A binder to this site on a bacterial DUF1971 domain-containing protein faced a problem of mixed chemistry. Proline, phenylalanine and leucine side chains offered nonpolar surface, but lay among lysines, a glutamate and exposed backbone, groups that are costly to take out of water without a polar partner.

The target sequence was: MNSLPDHVQQYSTSPVFTEETVPKGLLKNHNTKSGVWGLICVSEGELEYTIEDKEVHILNPNKKGVVEPEIKHHIKPLGSVSFYIKFFK

The starting binder, a nanobody (VHH), was: QVQLQESGGGLVQAGSSLRLACAATGSITFSYSAGWYRQAPGKQRGMVAIIRGDGTIYYADSVKGRFTISRDNAKNTVYLQMNSLKPEDTATYYCHAITSDDSGGGRYIGFYWGQGTQVTVSS

Predicted complex (target, then binder):
Amino acid sequence: MNSLPDHVQQYSTSPVFTEETVPKGLLKNHNTKSGVWGLICVSEGELEYTIEDKEVHILNPNKKGVVEPEIKHHIKPLGSVSFYIKFFK
Amino acid sequence: QVQLQESGGGLVQAGSSLRLACAATGSITFSYSAGWYRQAPGKQRGMVAIIRGDGTIYYADSVKGRFTISRDNAKNTVYLQMNSLKPEDTATYYCHAITSDDSGGGRYIGFYWGQGTQVTVSS
């Protein structure tokens, strides 16, 4: 997965989600909006991050997930997990 | 322009009730998730209540039995009924929504915060 560009700035942060509170729409393939980057931050546990037809990553407190604009992706909790998403543009 | 508009906050006495409302404008629905979060000065923003698209509801332990989240899809509005209010419930209350935005011909998911409404509970 690509790194965040140096020129983007954080403009929002999601609530903290758990395996129980994560919206089901995030567990199915979906796209980020044009021009918007996401950074998946795991506080506790593990989260599988899939970039459709390209890559699968296991995220944890030491490994963040970068979501490029418009990429088709989804996430999957791997047991108990706590995470949130930062948004940049 | 997509916006969440909160209302119903105020200054009340302990033991009172308030009802917060969060109305979505534009093409937003509460299809994936809607919820209420609160933040007191010097604290992190914490979950109060969430209602998921399938109707599953979660409450913070501190509000169980006192607060009720509900959704009116016809009015595109989410409510938080707050009963038996305590001084420790004093905070800015924020609405959050996660919804699909199909207007661009794709499956895009949007994350939205309201501006917040102050709830102050005096003893």
């Amino acid at each position: 997965m690509n790194s965040l560009p140096d020129h983007v700035q954080q403009y929002s942060t999601s609530p903290v989600f758990t395996e129980e509170t994560v919206p089901k729409g995030l567990l199915k393939n979906h796209n980020t909006k044009s021009g918007v980057w996401g950074l998946i931050c795991v506080s506790e546990g593990e989260l599988e991050y899939t970039i459709e037809d390209k890559e699968v990553h296991i995220l944890n407190p030491n490994k963040k997930g970068v979501v490029e604009p418009e990429i088709k992706h989804h996430i999957k909790p791997l047991g108990s997990v706590s995470f949130y998403i930062k948004f940049f543009k | 322009q997509v916006q969440l508009q909160e209302s119903g906050g105020g200054l009340v006495q302990a033991g009172s009730s308030l009802r917060l409302a969060c109305a979505a404008t534009g093409s937003i629905t509460f299809s994936y998730s809607a919820g209420w979060y609160r933040q007191a000065p010097g604290k992190q923003r914490g979950m109060v209540a969430i209602i998921r698209g399938d109707g599953t509801i979660y409450y913070a332990d501190s509000v169980k039995g006192r607060f009720t989240i509900s959704r009116d899809n016809a009015k595109n509005t989410v409510y938080l009924q707050m009963n038996s209010l305590k001084p420790e419930d004093t905070a800015t209350y924020y609405c959050h929504a996660i919804t699909s935005d199909d207007s661009g011909g794709g499956r895009y998911i949007g994350f939205y915060w309201g501006q917040g409404t102050q709830v102050t509970v005096s003893s």

All structures and binding outcomes here came from computational prediction, and none was measured experimentally. Residues were numbered sequentially along each chain, without an antibody numbering scheme. Each variant was made from, and compared with, the best design so far, called the incumbent.

## Variant 1: Y112N

Binder Y112, in CDR3, hydrogen-bonded to target K33. With asparagine in its place, predicted affinity fell sharply. No reliable pose emerged, but the shorter side chain may have been unable to reach the lysine.

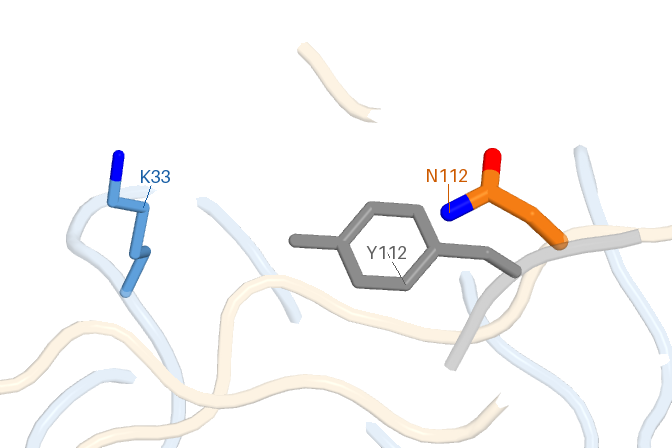
Y112N beside target K33, with the old side chain gray, the new one orange and target residues blue. Each close-up shows one of several predicted models, with close polar atoms joined by dashes; the text follows the consensus of the predictions, so the two can differ.

## Variant 2: Y32P

Proline replaced Y32 of CDR1, which rested against target G25. Predicted affinity was essentially unchanged, and the incumbent stayed. The proline lay against target P23, apparently trading one modest contact for another.

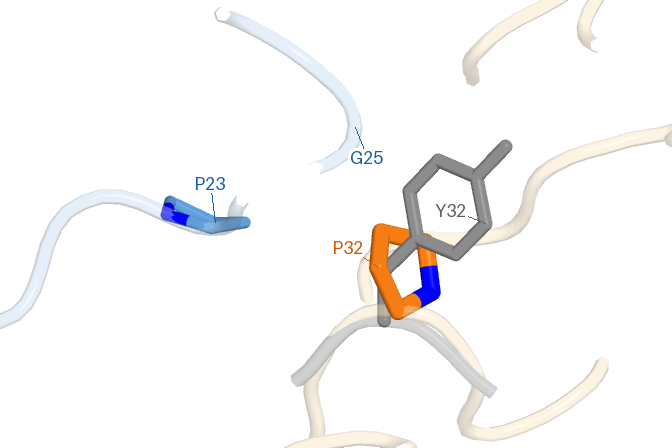
Y32P with target P23 and G25.

## Variant 3: R107G + I109F

In CDR3, R107 touched target H30 and paired backbone to backbone with N31, while I109 covered target G25, L26 and H30. Changing both decreased predicted affinity. The pose was uncertain, and either glycine's flexibility or phenylalanine's bulk could have been responsible.

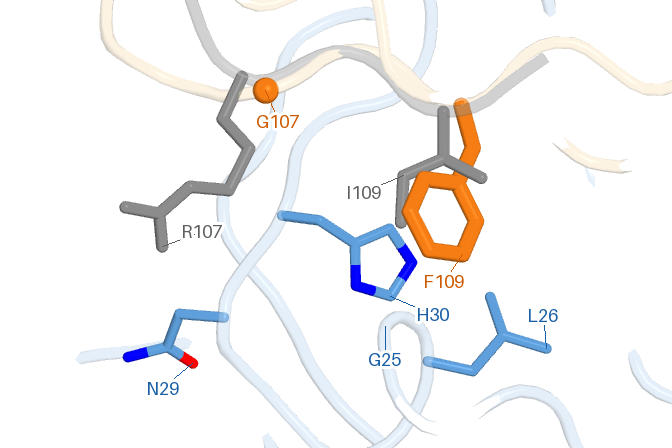
R107G + I109F with target G25, L26, N29 and H30.

## Variant 4: R52L

R52, in CDR2, hydrogen-bonded to the backbone of target E20 and lay against target K24. Leucine here produced a large increase in predicted affinity, and the variant became the incumbent. L52 only grazed target E20 and T21, so the gain probably came from removing a positive charge beside the lysine.

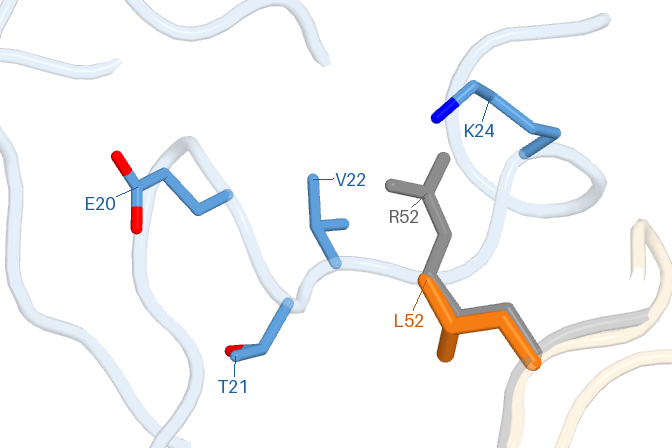
R52L with target E20, T21, V22 and K24.

## Variant 5: Y108L

Leucine replaced Y108 of CDR3, whose ring lay across target N31, T32 and K33. Predicted affinity fell steeply. No dependable pose was obtained, though a purely aliphatic side chain plausibly suited this polar stretch poorly.

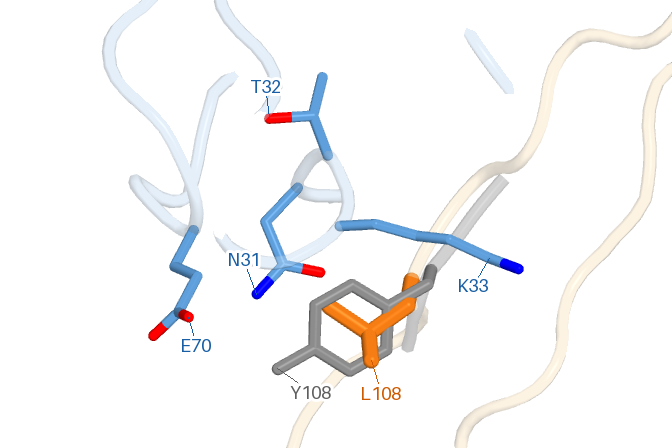
Y108L with target N31, T32, K33 and E70.

## Variant 6: S33V + L52F

S33 of CDR1 brushed target P23, as L52 did target E20 and T21. When both were enlarged, predicted affinity decreased. V33 packed against P23 and F52 against T21, but binder D101 lost its salt bridge to target K33, and binder Y32 exchanged packing on target G25 for a hydrogen bond. The added bulk may have disturbed neighbouring contacts, though neither change was isolated.

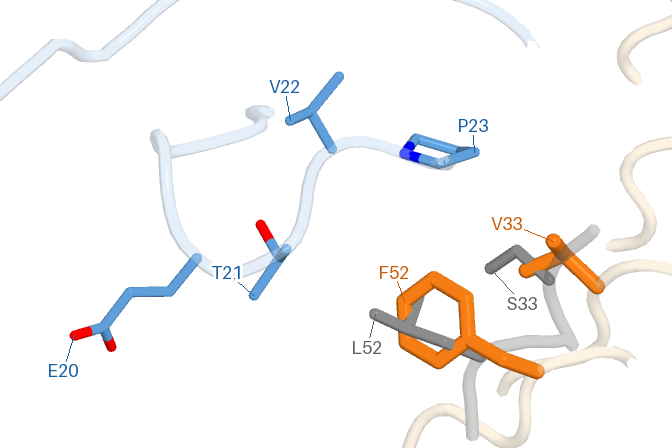
S33V + L52F with target E20, T21, V22 and P23.

## Variant 7: Y58F + G106F

Y58 of CDR2 rested on target E20 and T21 and hydrogen-bonded to the E20 backbone, while G106 of CDR3 had no persistent contact. Predicted affinity rose, and both changes were carried forward. F58 kept the packing without the hydrogen bond, F106 met target N31, and binder R107 settled against target H30. The added CDR3 packing was a plausible cause, but the two changes were not tested separately.

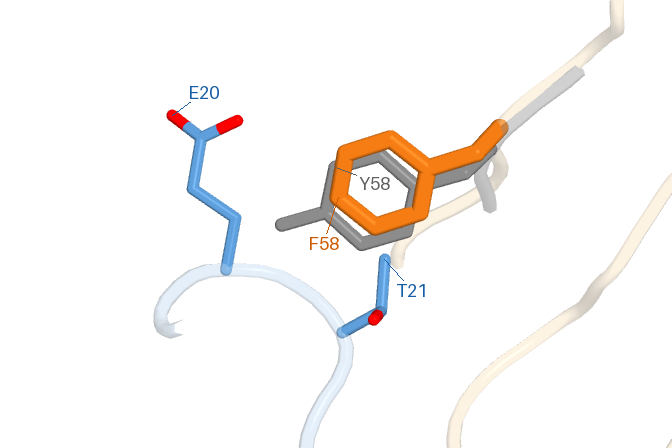
Y58F with target E20 and T21.

## Variant 8: Y32E

Binder Y32, still lying against target G25, became glutamate. Predicted affinity increased, giving a new incumbent. E32 hydrogen-bonded to the G25 backbone, and binder R107 gained a backbone hydrogen bond to target N31, although binder D101 lost its salt bridge to target K33. A carboxylate probably suited the backbone amide and nearby K24 of this short target helix.

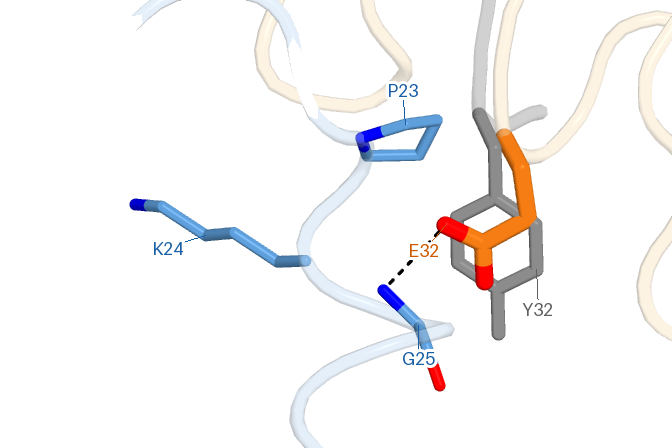
Y32E with target P23, K24 and G25.

## Variant 9: F111E

Glutamate replaced F111 of CDR3, which nestled among target S14, F17, L26 and F87. A large fall in predicted affinity followed. The binder could not be placed with confidence, consistent with the cost of burying a charge in a mostly hydrophobic patch.

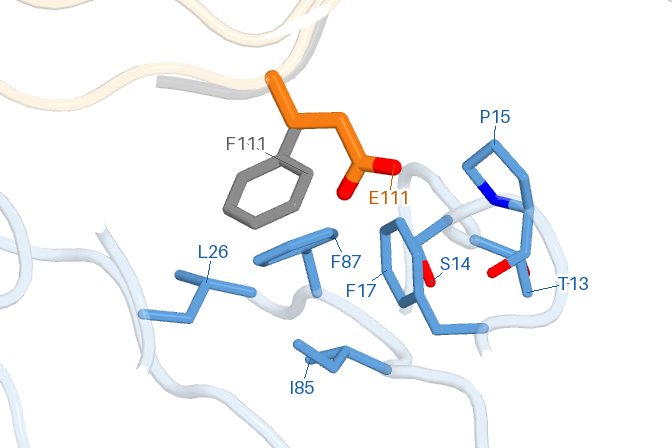
F111E laid onto the incumbent's pose, with target residues including S14, F17, L26 and F87.

## Variant 10: F106Y

Binder F106, in contact with target N31, became tyrosine. Predicted affinity held steady, and phenylalanine was retained. Y106 made the same contact, suggesting that the hydroxyl added little.

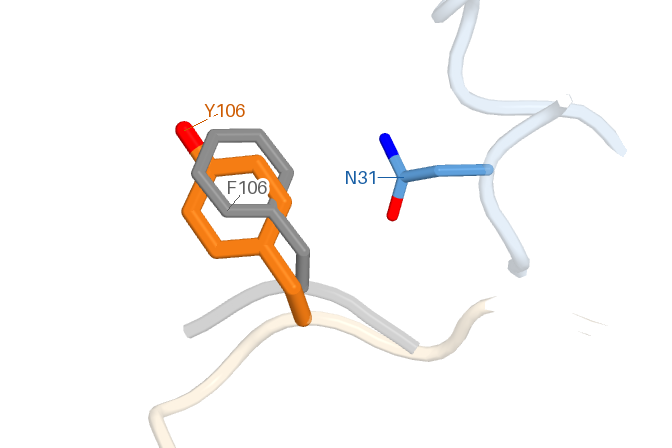
F106Y with target N31.

## Variant 11: R107H

Binder R107 now hydrogen-bonded to the backbone of target G25, K28 and N29 and packed against G25, H30 and the like-charged K28, while its own backbone bonded to N31. Histidine left predicted affinity about level and was not adopted. H107 kept only the H30 packing and the bonds to N31. The lost contacts may have been worth little, or been offset by reduced repulsion.

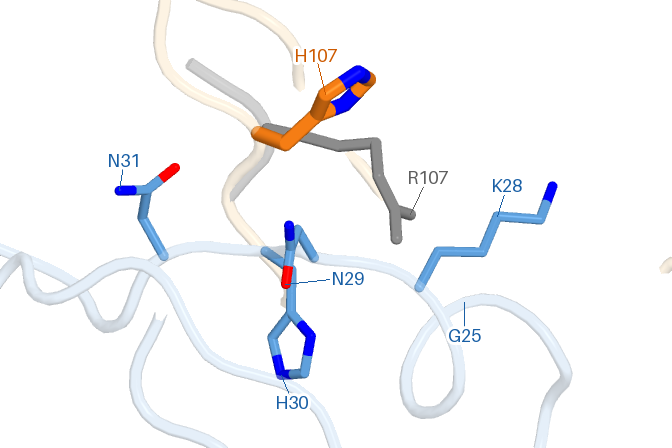
R107H with target G25, K28, N29, H30 and N31.

## Variant 12: H96G

H96, at the base of CDR3, leaned on target P15. With its side chain removed, predicted affinity decreased greatly. G96 made no lasting contact and the pose shifted. Some new packing formed, but binder L52 left target T21, binder I98 left target F17, and binder D54 lose its salt bridge to target K24 as well. Histidine therefore seemed to help seat the whole binder.

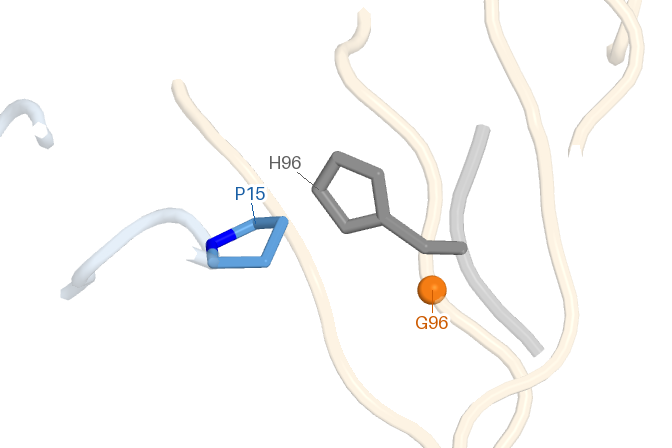
H96G with target P15.

## Variant 13: Y108H

Histidine replaced binder Y108 over target N31, T32 and K33. Predicted affinity scarcely moved, so tyrosine stayed. H108 only skimmed N31 and T32, and binder R107 lost a backbone hydrogen bond to N31. Set beside leucine, this suggested that polarity or a flat shape mattered more than close packing.

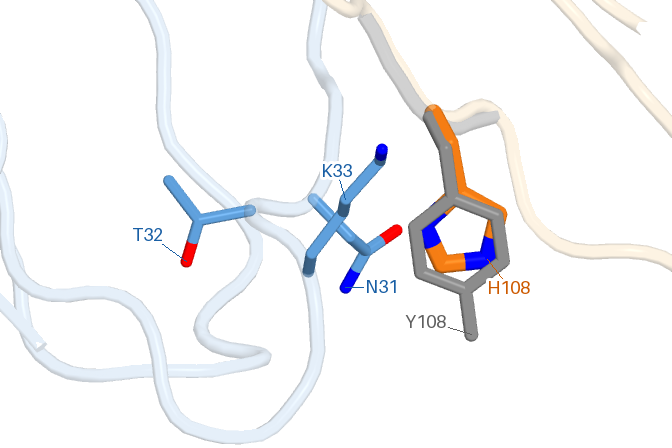
Y108H with target N31, T32 and K33.

## Variant 14: E32H + H96V

Binder E32 bonded to the backbone of target G25, and binder H96 touched target P15. Predicted affinity fell sharply when both were replaced. V96 still met P15, but H32 had no stable contact. Despite new contacts around P15, binder R107 lost target G25 and binder L52 lost target T21. Losing the hold on G25 probably contributed, although valine's share remained unknown.

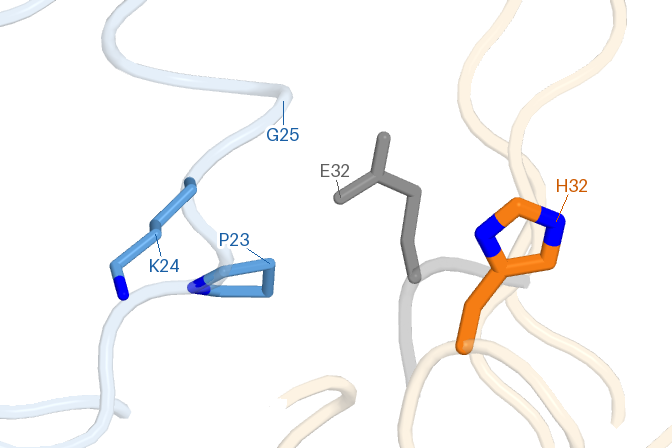
E32H with target P23, K24 and G25.

## Variant 15: F58A

Binder F58, which covered target E20 and T21, was shortened to alanine. There was no appreciable change in predicted affinity, and the incumbent stood. A58 hardly reached T21, implying that the ring contributed little.

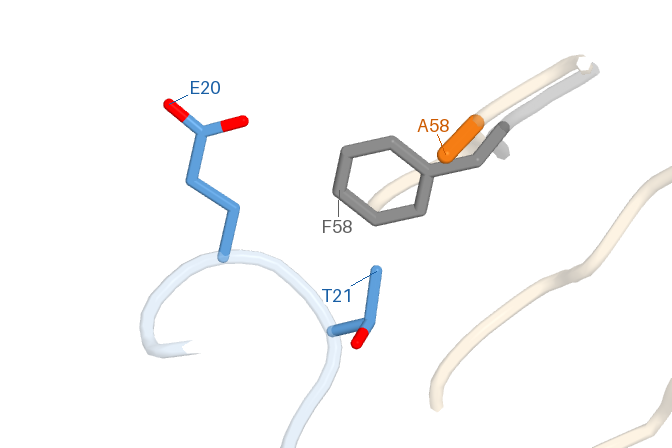
F58A with target E20 and T21.

## Variant 16: F111L + Y112R

Binder F111 contacted target S14, F17, L26 and F87, and its neighbour Y112 hydrogen-bonded to target K33. The paired change brought a steep decrease in predicted affinity. L111 reached only S14 and F87, and R112 found no steady partner. Poorer hydrophobic filling, a positive charge replacing the partner of K33, or both could have explained it.

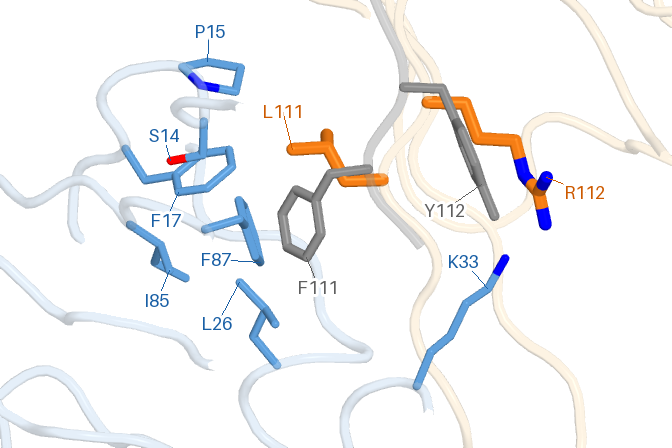
F111L + Y112R with target residues including S14, F17, L26, K33 and F87.

## Variant 17: S33R

Arginine replaced binder S33, which lightly touched target P23. Predicted affinity fell by a wide margin. R33 reached target F17 and the T21 backbone, and binder E32 gained a bond to the target K24 backbone, but binder F58 lost target E20 and binder R107 lost target G25. The long cation seemingly made its contacts at the expense of the surrounding fit.

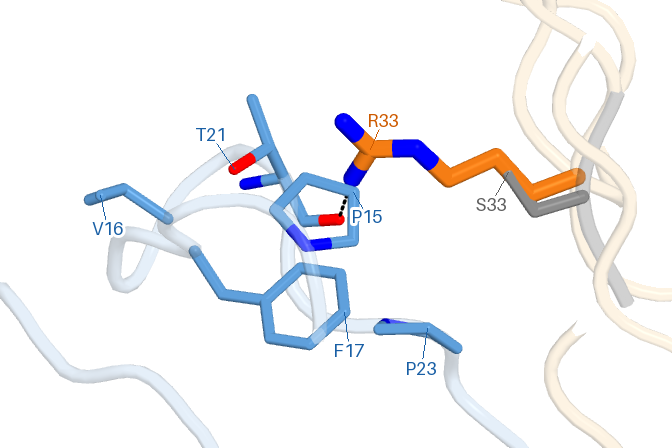
S33R with target P15, V16, F17, T21 and P23.

## Variant 18: R107Y + Y108Q

Binder R107 engaged target G25 and K28 through N31, while binder Y108 lay along target N31 through K33. With both replaced, predicted affinity remained much the same, and the incumbent was kept. Y107 preserved the packing and the backbone pairing with N31, Q108 made only glancing contacts, and binder I109 gained a backbone bond to N31. This segment appeared to rely substantially on its main chain.

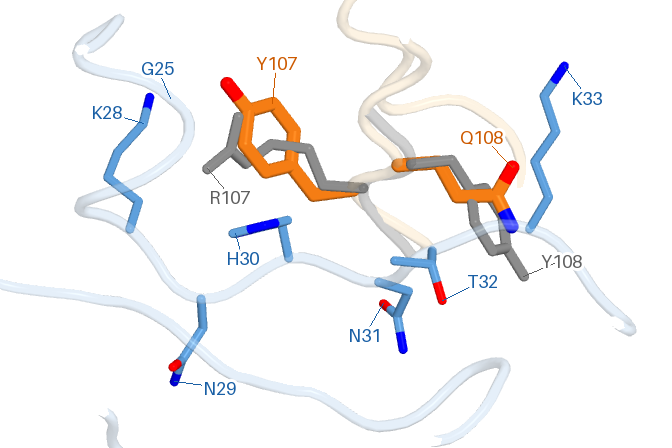
R107Y + Y108Q with target G25 and K28 through K33.

## The final design and the demands of the site

The best design was variant 8, carrying Y32E + R52L + Y58F + G106F. Its predicted affinity was far above that of the start, and its interface was modelled with confidence.

Its sequence was: QVQLQESGGGLVQAGSSLRLACAATGSITFSESAGWYRQAPGKQRGMVAIILGDGTIFYADSVKGRFTISRDNAKNTVYLQMNSLKPEDTATYYCHAITSDDSGGFRYIGFYWGQGTQVTVSS

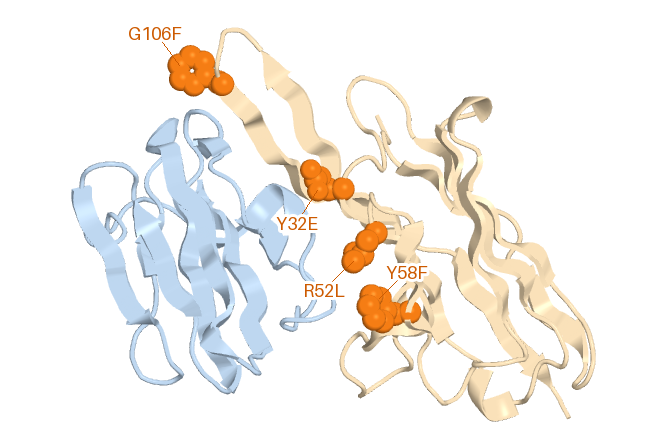
The final complex, with the target pale blue, the binder pale orange and side chains that differ from the start as orange spheres.

The predictions favored a CDR3 core in which F111 filled the hydrophobic patch at target F17, L26 and F87, H96 rested on target P15, and Y112 reached target K33. Near target K24, they favored an acidic side chain at binder position 32 and an uncharged leucine at 52, the change that gave the largest gain.

The edges were more permissive. Binder position 58 accepted alanine, 106 either phenylalanine or tyrosine, and 107 other large side chains that preserved backbone pairing with target N31. Position 108 tolerated the side chains able to hydrogen-bond, but not leucine.

The predictions disfavored a carboxylate at binder position 111, glycine at 96, asparagine at 112, and arginine at 33 or 52, with position 33 apparently best left small. Extra contacts alone did not reliably raise predicted affinity. The favored design kept the aromatic core intact and removed positive charge from beside target K24.